User: A lone tryptophan sits among the polar and nonpolar side chains of this binding site, on an alkylhydroperoxidase-like protein from Hyphomicrobiales.

Target: MIMKPRLNFYGQAPELTKALVALNKAVDECGLEKSLLHLIKLRASQINGCSFCVEMHSREARVDGETEQRLYLVSAWKESPLFTDRERAAFAWVEAVTKIADAGVPDELYEKALQHFSAEELTKLTVATGVINIWNRLCVSFHAIHPMPAANAA

Starting binder: QSEEEIVLERMEEILEDFEEEIEELEEAADDDDEDNRYSLMQMRNLYDGAKYQYDYLKEEYDKSQ

Predicted complex (target, then binder):
């Protein structure tokens, strides 16, 4: 469908994008386990249809040792036994926060999340979800093209 | 200076900032430091994406000159 970027948000708003990168780093270092960060970033990106982010986060997860089978099943995590209860709670939370305008975040979901995440961890997870959603929105809105493998030539 | 030239200059500054951050992370490289390892991976991937976008814009600009 789309073959060309629209505009370059790094160049158009460098101060805001620098702040976003700094916040992204704070999320990456906030104390949530890195495997969980990979999974939730991938899931939010799938929901938002961000090919740039799906390519990036699936590749990062594989580099960090995630199995291809688990990655293929992230989009169908509800029907797969390959995810822990903590991972499943994170997926449910991240999906609801990503789609927050659809049904909000019901009390039952919040209570379930607190069975697997402390209040501090849940706050971090929610901010991490917001950050990946900002990246998804920028990339989808402005048609960011994911990098090509080593043979990025004519 | 045109708007395209301003955007290109700003992107060059961002890429330089990323390169500096990557160098700092590489100098502190410690495979046992999960934050350092993850941050380095993230910064390299952000750099690659931004560099790809910069190269696209630069090529279009050069063609228009």
């Amino acid at each position: 469908m789309i073959m060309k970027p629209r505009l370059n948000f790094y160049g158009q708003a460098p101060e805001l994008t620098k702040a976003l990168v700094a916040l992204n780093k704070a999320v990456d270092e906030c104390g949530l386990e890195k495997s969980l960060l990979h999974l939730i970033k991938l899931r939010a990106s799938q929901i938002n249809g961000c090919s740039f982010c799906v390519e990036m986060h699936s590749r990062e997860a594989r580099v960090d040792g995630e199995t291809e089978q688990r990655l293929y099943l992230v989009s169908a995590w509800k029907e797969s036994p390959l995810f822990t209860d903590r991972e499943r709670a994170a997926f449910a939370w991240v999906e609801a926060v990503t789609k927050i305008a659809d049904a909000g975040v019901p009390d039952e979901l919040y209570e379930k999340a607190l069975q697997h995440f402390s209040a501090e961890e849940l706050t971090k997870l929610t901010v991490a979800t917001g950050v990946i959603n900002i990246w998804n929105r920028l990339c989808v809105s402005f048609h960011a093209i994911h990098p090509m493998p080593a043979a990025n030539a004519a | 200076q045109s708007e395209e030239e301003i955007v290109l200059e700003r992107m060059e500054e961002i890429l330089e900032d990323f390169e500096e951050e990557i160098e700092e992370l590489e100098e502190a490289a410690d495979d046992d430091d999960e934050d350092n390892r993850y941050s380095l991976m993230q910064m390299r991937n952000l750099y690659d994406g931004a560099k790809y976008q910069y190269d696209y814009l630069k090529e279009e600009y050069d063609k228009s000159q």

How do they fit together?

Reply: The 65-residue minibinder lays two helices against the target, with its L46 on that tryptophan, W135. All structures and binding outcomes here are computed predictions, not measurements. Each design mutates the best design so far and is compared with it.

User: Binder R37, in helix 2, forms a salt bridge with target D64. Would R37K count as affinity maturation?

Reply: No, it erodes predicted affinity. Lysine keeps the charge but finds no steady partner, suggesting that the bridge needs arginine's reach or its broad guanidinium group.

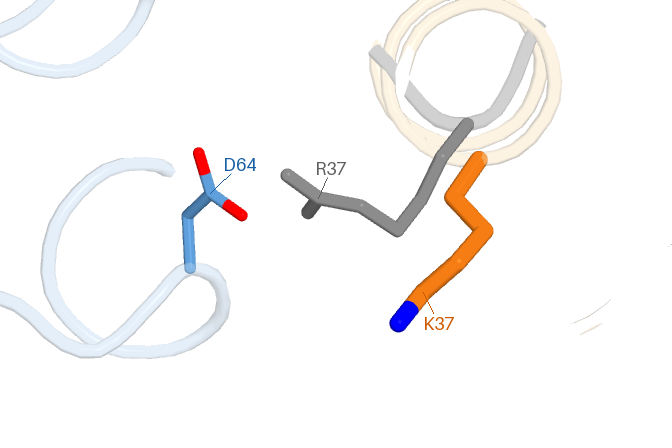
R37K beside target D64, with the old side chain gray, the new one orange and target residues blue. Only one of the repeated predictions is pictured each time, with dashes for its possible hydrogen bonds; the text follows the consensus of the predictions, so the two can differ.

User: Binder Y38, in helix 2, rests against target D28, K34, L37 and H38 and hydrogen-bonds to K41. True or false: Y38R boosts affinity.

Reply: False; predicted affinity drops sharply, and no reliable binding arrangement emerges. A flexible cation is probably a poor substitute for an aromatic ring between the target's lysines.

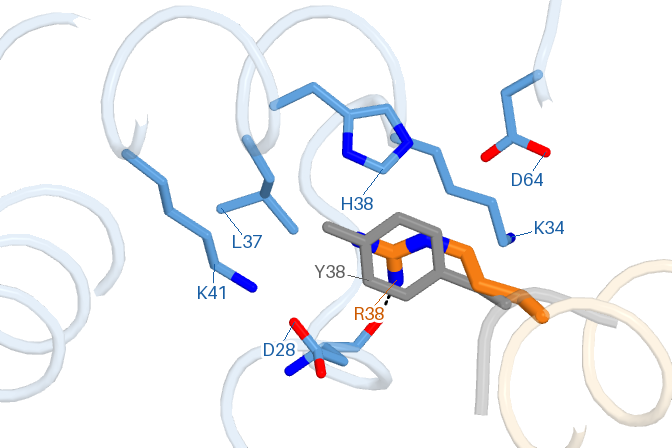
Y38R with target D28, K34, L37, H38 and K41.

User: Binder F18, in helix 1, contacts target Y10 and V21. Which binds more tightly, F18L or the starting design?

Reply: F18L, by prediction, so it is carried forward. Leucine only grazes target V21, but binder M11 now reaches target Y10, and binder Q53 hydrogen-bonds to target N8. The smaller side chain may let its neighbors settle closer.

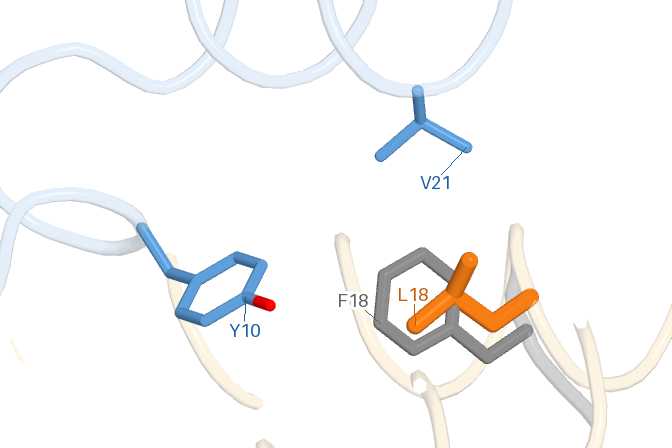
F18L with target Y10 and V21.

User: Binder D17 pairs with target K18, Y38 occupies the patch by target H38, and N45 touches target M56 and hydrogen-bonds to R59 and E60. Do D17G, Y38I and N45L together improve binding?

Reply: No, predicted binding is far worse, with no dependable placement of the binder. These mutations remove a charge, a ring and a hydrogen-bonding amide at once, so the blame cannot be divided.

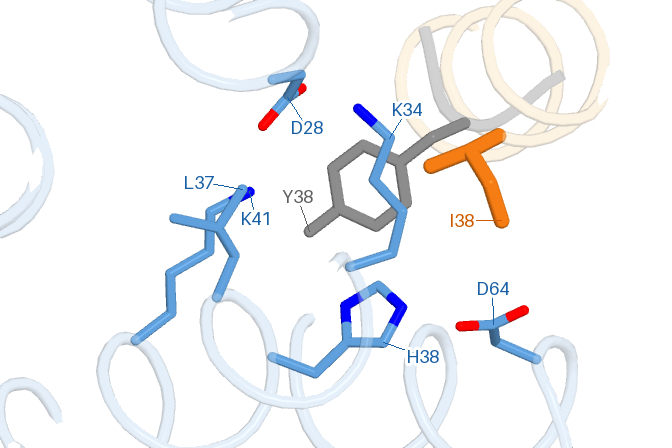
Y38I with target D28, K34, L37, H38 and K41.

User: Binder Q42, in helix 2, touches target D28 and hydrogen-bonds to K41 and E60. Describe how Q42D binds.

Reply: It is predicted to bind more tightly and becomes the best design so far. Aspartate forms a salt bridge with target K41 and a hydrogen bond to N24, which apparently outweigh the nearby negative charges of target D28 and E60.

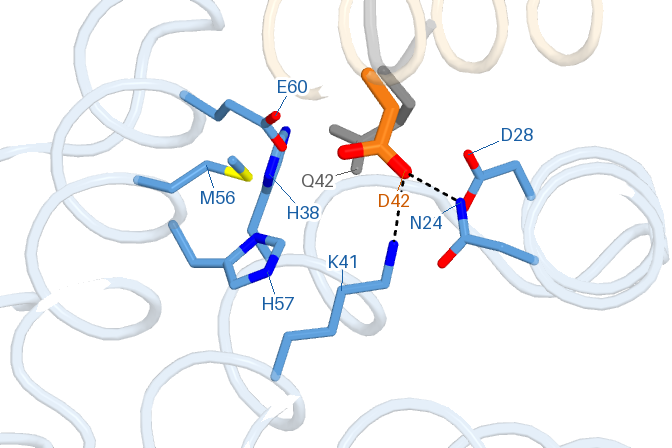
Q42D among target N24, D28, K41 and E60.

User: Binder E21, in helix 1, only brushes target K25. Is E21I an affinity-maturing change?

Reply: No, predicted affinity stays flat. Isoleucine leans on target K25, but binder M43 leaves target V21 and binder Y52 leaves target I145, perhaps canceling the gain. E21 stays.

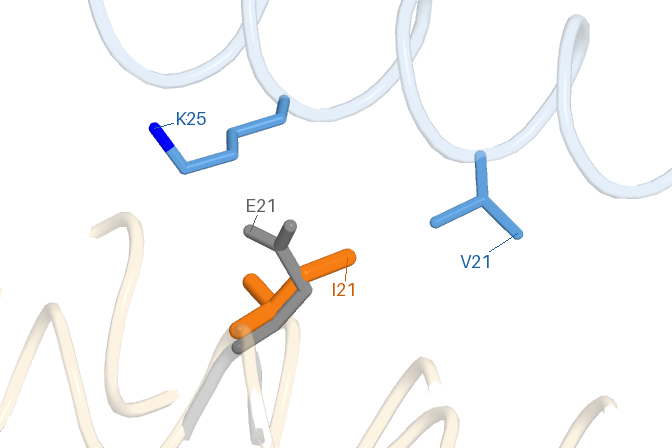
E21I near target V21 and K25.

User: Binder R44, in helix 2, has no lasting target contact. True or false: R44K raises affinity.

Reply: False; predicted affinity stays level, and R44 is kept. Lysine finds no partner either, so this swap probably matters little to the interface.

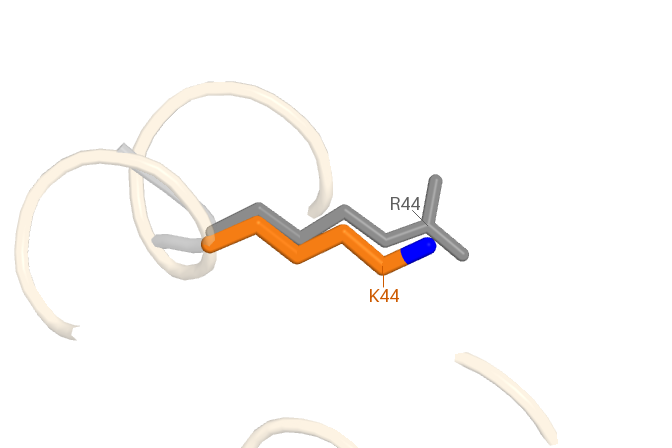
R44K, with no target residue close enough to draw.

User: Binder I14 contacts target Y10 and P14, E21 grazes target K25, and D35 touches target E29 and pairs with K34. Which binds more tightly, the I14V, E21G, D35E variant or the best design so far?

Reply: The best design so far, by prediction. Valine keeps its partners and glycine has none. Glutamate trades the salt bridge for a hydrogen bond to the backbone of target G31. The lost bridge or a glycine-loosened helix could be responsible, but neither is isolated.

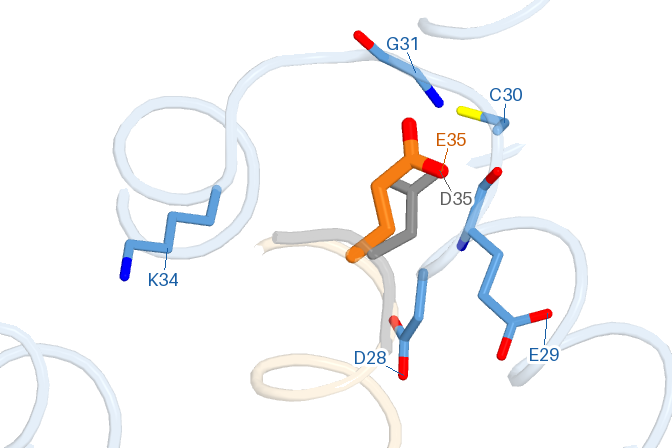
D35E near target E29, G31 and K34.

User: Binder V7, early in helix 1, sits on target G11. Does V7S make it bind better?

Reply: No, predicted binding is about the same, so valine stays. Serine hydrogen-bonds to target N8 and Q12, while binder R10 loses its bond to the backbone of target G11. The new bonds may do little more than replace bonds to water.

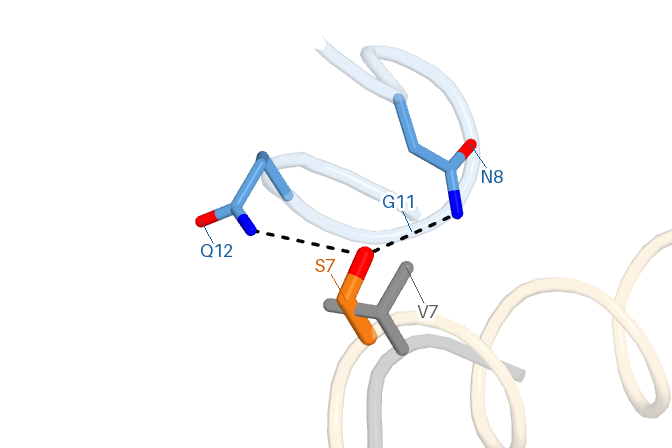
V7S with target N8, G11 and Q12.

User: Binder Y38 still lies against target D28, K34, L37 and H38, bonded to K41. Describe how Y38Q binds.

Reply: Far more weakly, according to the prediction. Glutamine touches target D28 and K34 and hydrogen-bonds to H38, but loses L37 and K41. Like arginine and isoleucine, it lacks the flat ring and hydroxyl that seem to suit this patch.

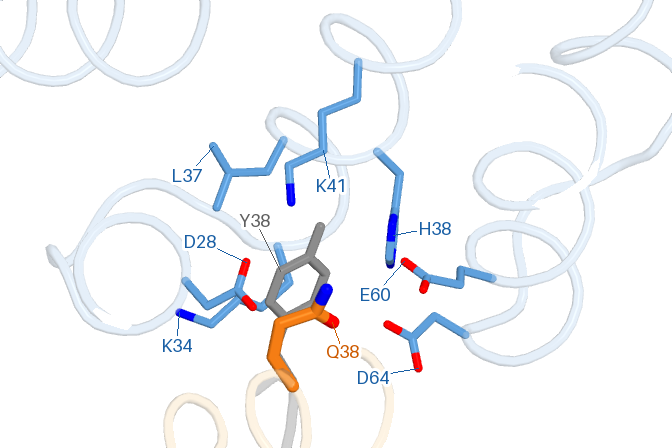
Y38Q with target D28, K34, L37, H38 and K41.

User: Binder N45, in helix 2, rests on target M56 and hydrogen-bonds to R59 and E60. Would N45D mature affinity?

Reply: No, predicted affinity is unchanged, and N45 remains. Aspartate gains a salt bridge with target R59 but sits beside E60, so attraction and repulsion plausibly cancel.

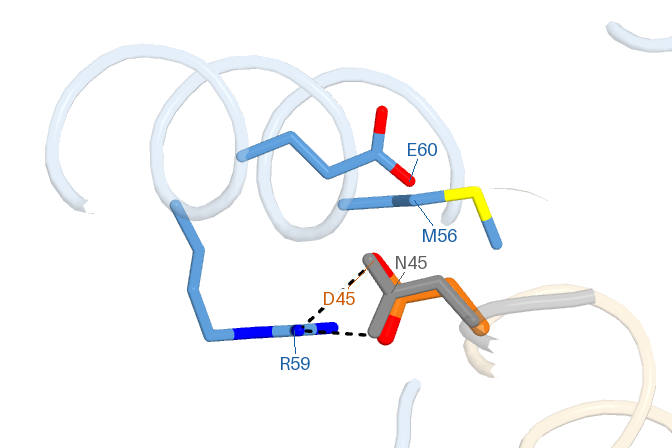
N45D with target M56, R59 and E60.

User: Binder V7 touches target G11, M41 lies on target E60 and D64, and G49 skims target F52 and P147. True or false: V7E, M41I and G49V together boost affinity.

Reply: False; predicted affinity holds level, and none is kept. The binder shifts, with glutamate making no steady contact, isoleucine retaining only target E60, and valine meeting target F52 and A144. Gains and losses may balance.

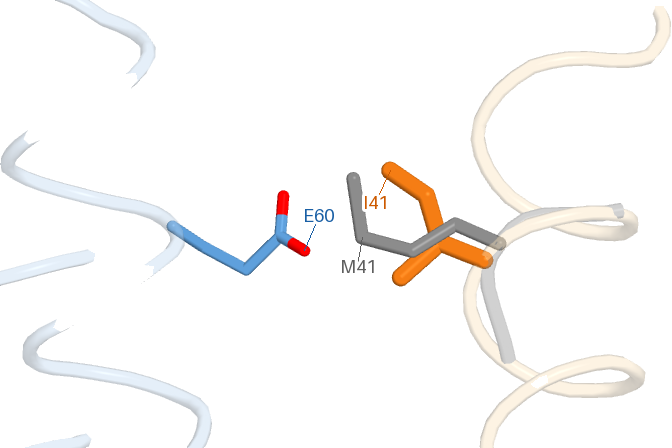
M41I by target E60, with the old binder laid onto the new pose.

User: Binder M41, in helix 2, lies along the target's acidic E60 and D64. Which binds more tightly, M41R or the best design so far?

Reply: The best design so far, by a wide predicted margin. Arginine forms salt bridges with both acids, so its contacts do not explain the drop. One possibility is that burying a charge here costs more than the pairing returns.

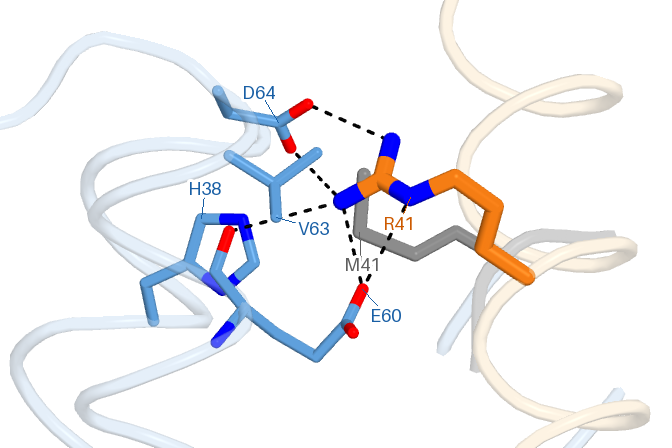
M41R with target E60, V63 and D64.

User: Binder R37 still pairs with target D64. Does R37Q improve binding?

Reply: No, it is predicted to bind worse. Glutamine, like lysine, makes no lasting contact, which supports a specific need for arginine.

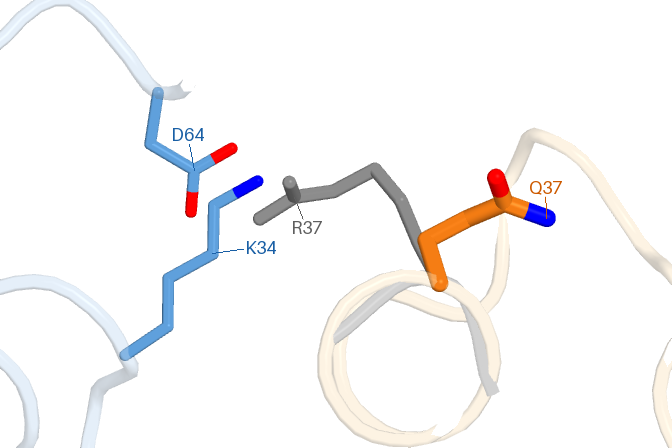
R37Q near target K34 and D64.

User: Binder S39, in helix 2, touches and hydrogen-bonds to target E29. Describe how S39Y binds.

Reply: It is expected to bind far more weakly. Tyrosine loses target E29 and only skims V21 and K25, while binder L25 and M43 lose their contacts in that area. The bulky ring probably props the surfaces apart.

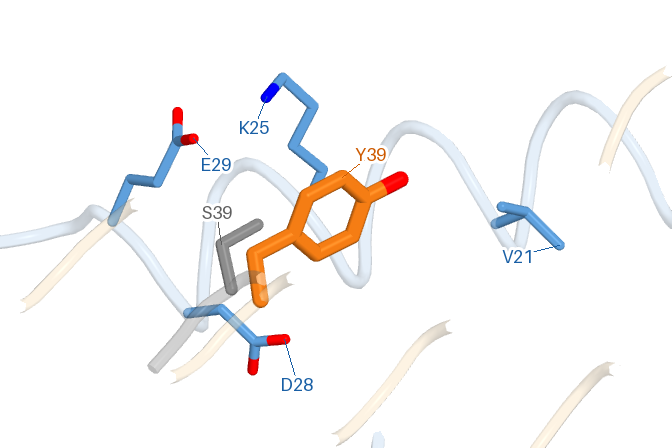
S39Y with target V21, K25 and E29.

User: Binder E13 has no steady partner, I14 contacts target Y10 and P14, and A50, in helix 2, touches target Y10. Do E13D, I14V and A50L together mature affinity?

Reply: Yes, predicted affinity rises, and all three are carried forward. Aspartate stays unpaired and valine keeps the same partners. Leucine lies against target Y10 and hydrogen-bonds to it through the backbone, and binder L15 now reaches that ring too. Better enclosure of target Y10 is plausible, though no single mutation can be credited.

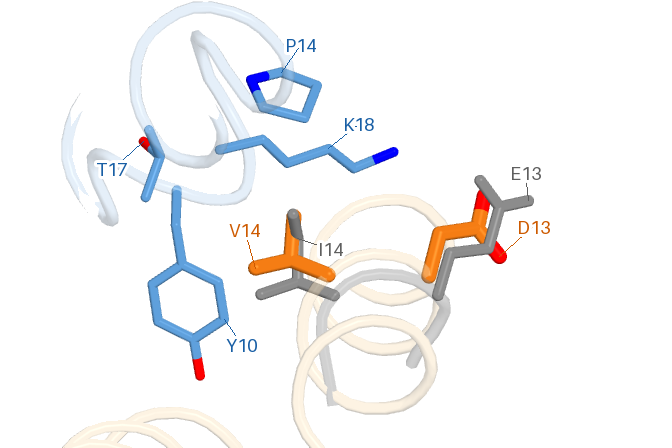
I14V and E13D near target Y10, P14 and K18.

User: Binder V7 still rests on target G11. True or false: V7I boosts affinity.

Reply: False; predicted affinity is level, so V7 stays. Isoleucine also reaches target Q12, while binder D17 loses its salt bridge with target K18. The position seems tolerant.

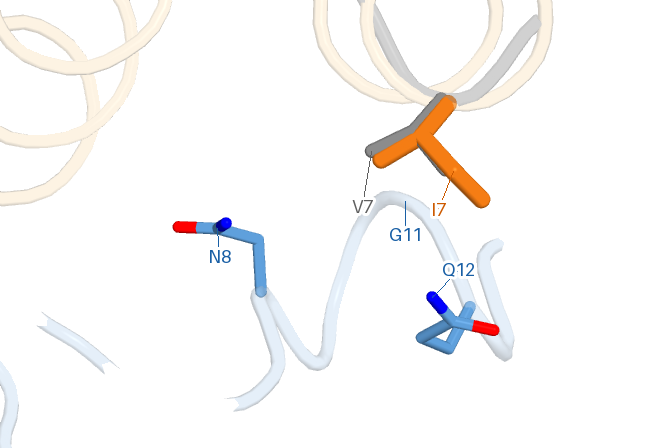
V7I with target N8, G11 and Q12.

User: Binder V7 contacts target G11, M11 contacts target N8 and Y10, and L57 grazes target N8. Which binds more tightly, the V7I, M11H, L57W variant or the best design so far?

Reply: Neither; they are predicted to be equivalent, so the mutations are dropped. Isoleucine adds target N8 and Q12, histidine hydrogen-bonds to N8, and tryptophan covers target P5 through N8. But binder V14 and L15 leave target Y10 and the bridge to K18 breaks, perhaps offsetting those gains.

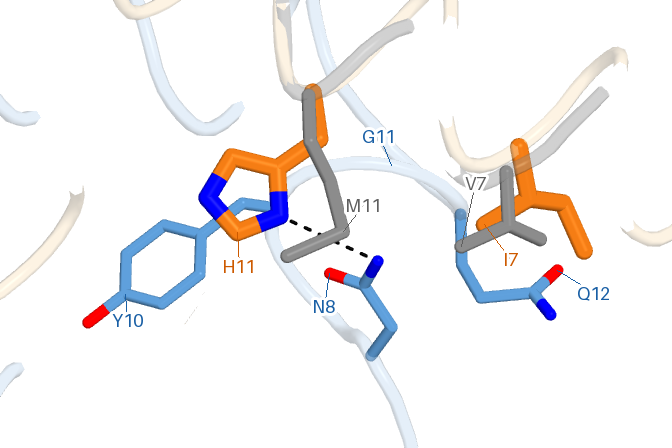
M11H and V7I with target N8, Y10, G11 and Q12.

User: Which design is best overall?

Reply: The one carrying E13D, I14V, F18L, Q42D and A50L. Its modeled interface is confident, and it is predicted to bind far better than the start.

Final binder: QSEEEIVLERMEDVLEDLEEEIEELEEAADDDDEDNRYSLMDMRNLYDGLKYQYDYLKEEYDKSQ

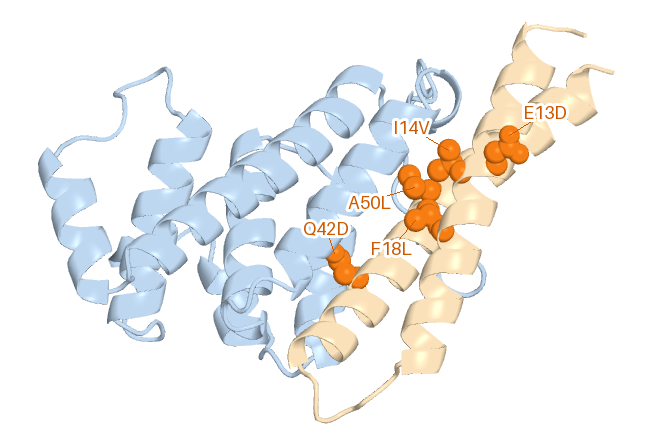
The final complex, with the target pale blue, the binder pale orange and mutated side chains as orange spheres.

User: What does this target want from a binder?

Reply: The predictions favor a closely fitted polar stretch on binder helix 2: arginine at 37 for target D64, tyrosine at 38 against target L37, H38 and K41, and aspartate at 42 for target K41 and N24. They prefer small serine at 39 beside target E29 and an uncharged side chain such as methionine at 41. Position 45 accepts asparagine or aspartate.

They also favor aliphatic packing, with leucine over phenylalanine at binder 18. In the best design, binder M11, V14, L15 and L50 surround target Y10, and L46 rests on target W135, though these are not tested individually.

The predictions argue against replacing binder R37 or Y38, adding bulk at 39, or putting arginine at 41, despite the nearby acids. The mutations at binder 7, 21 and 44 bring no predicted gain, and extra contacts alone do not reliably mean tighter modeled binding.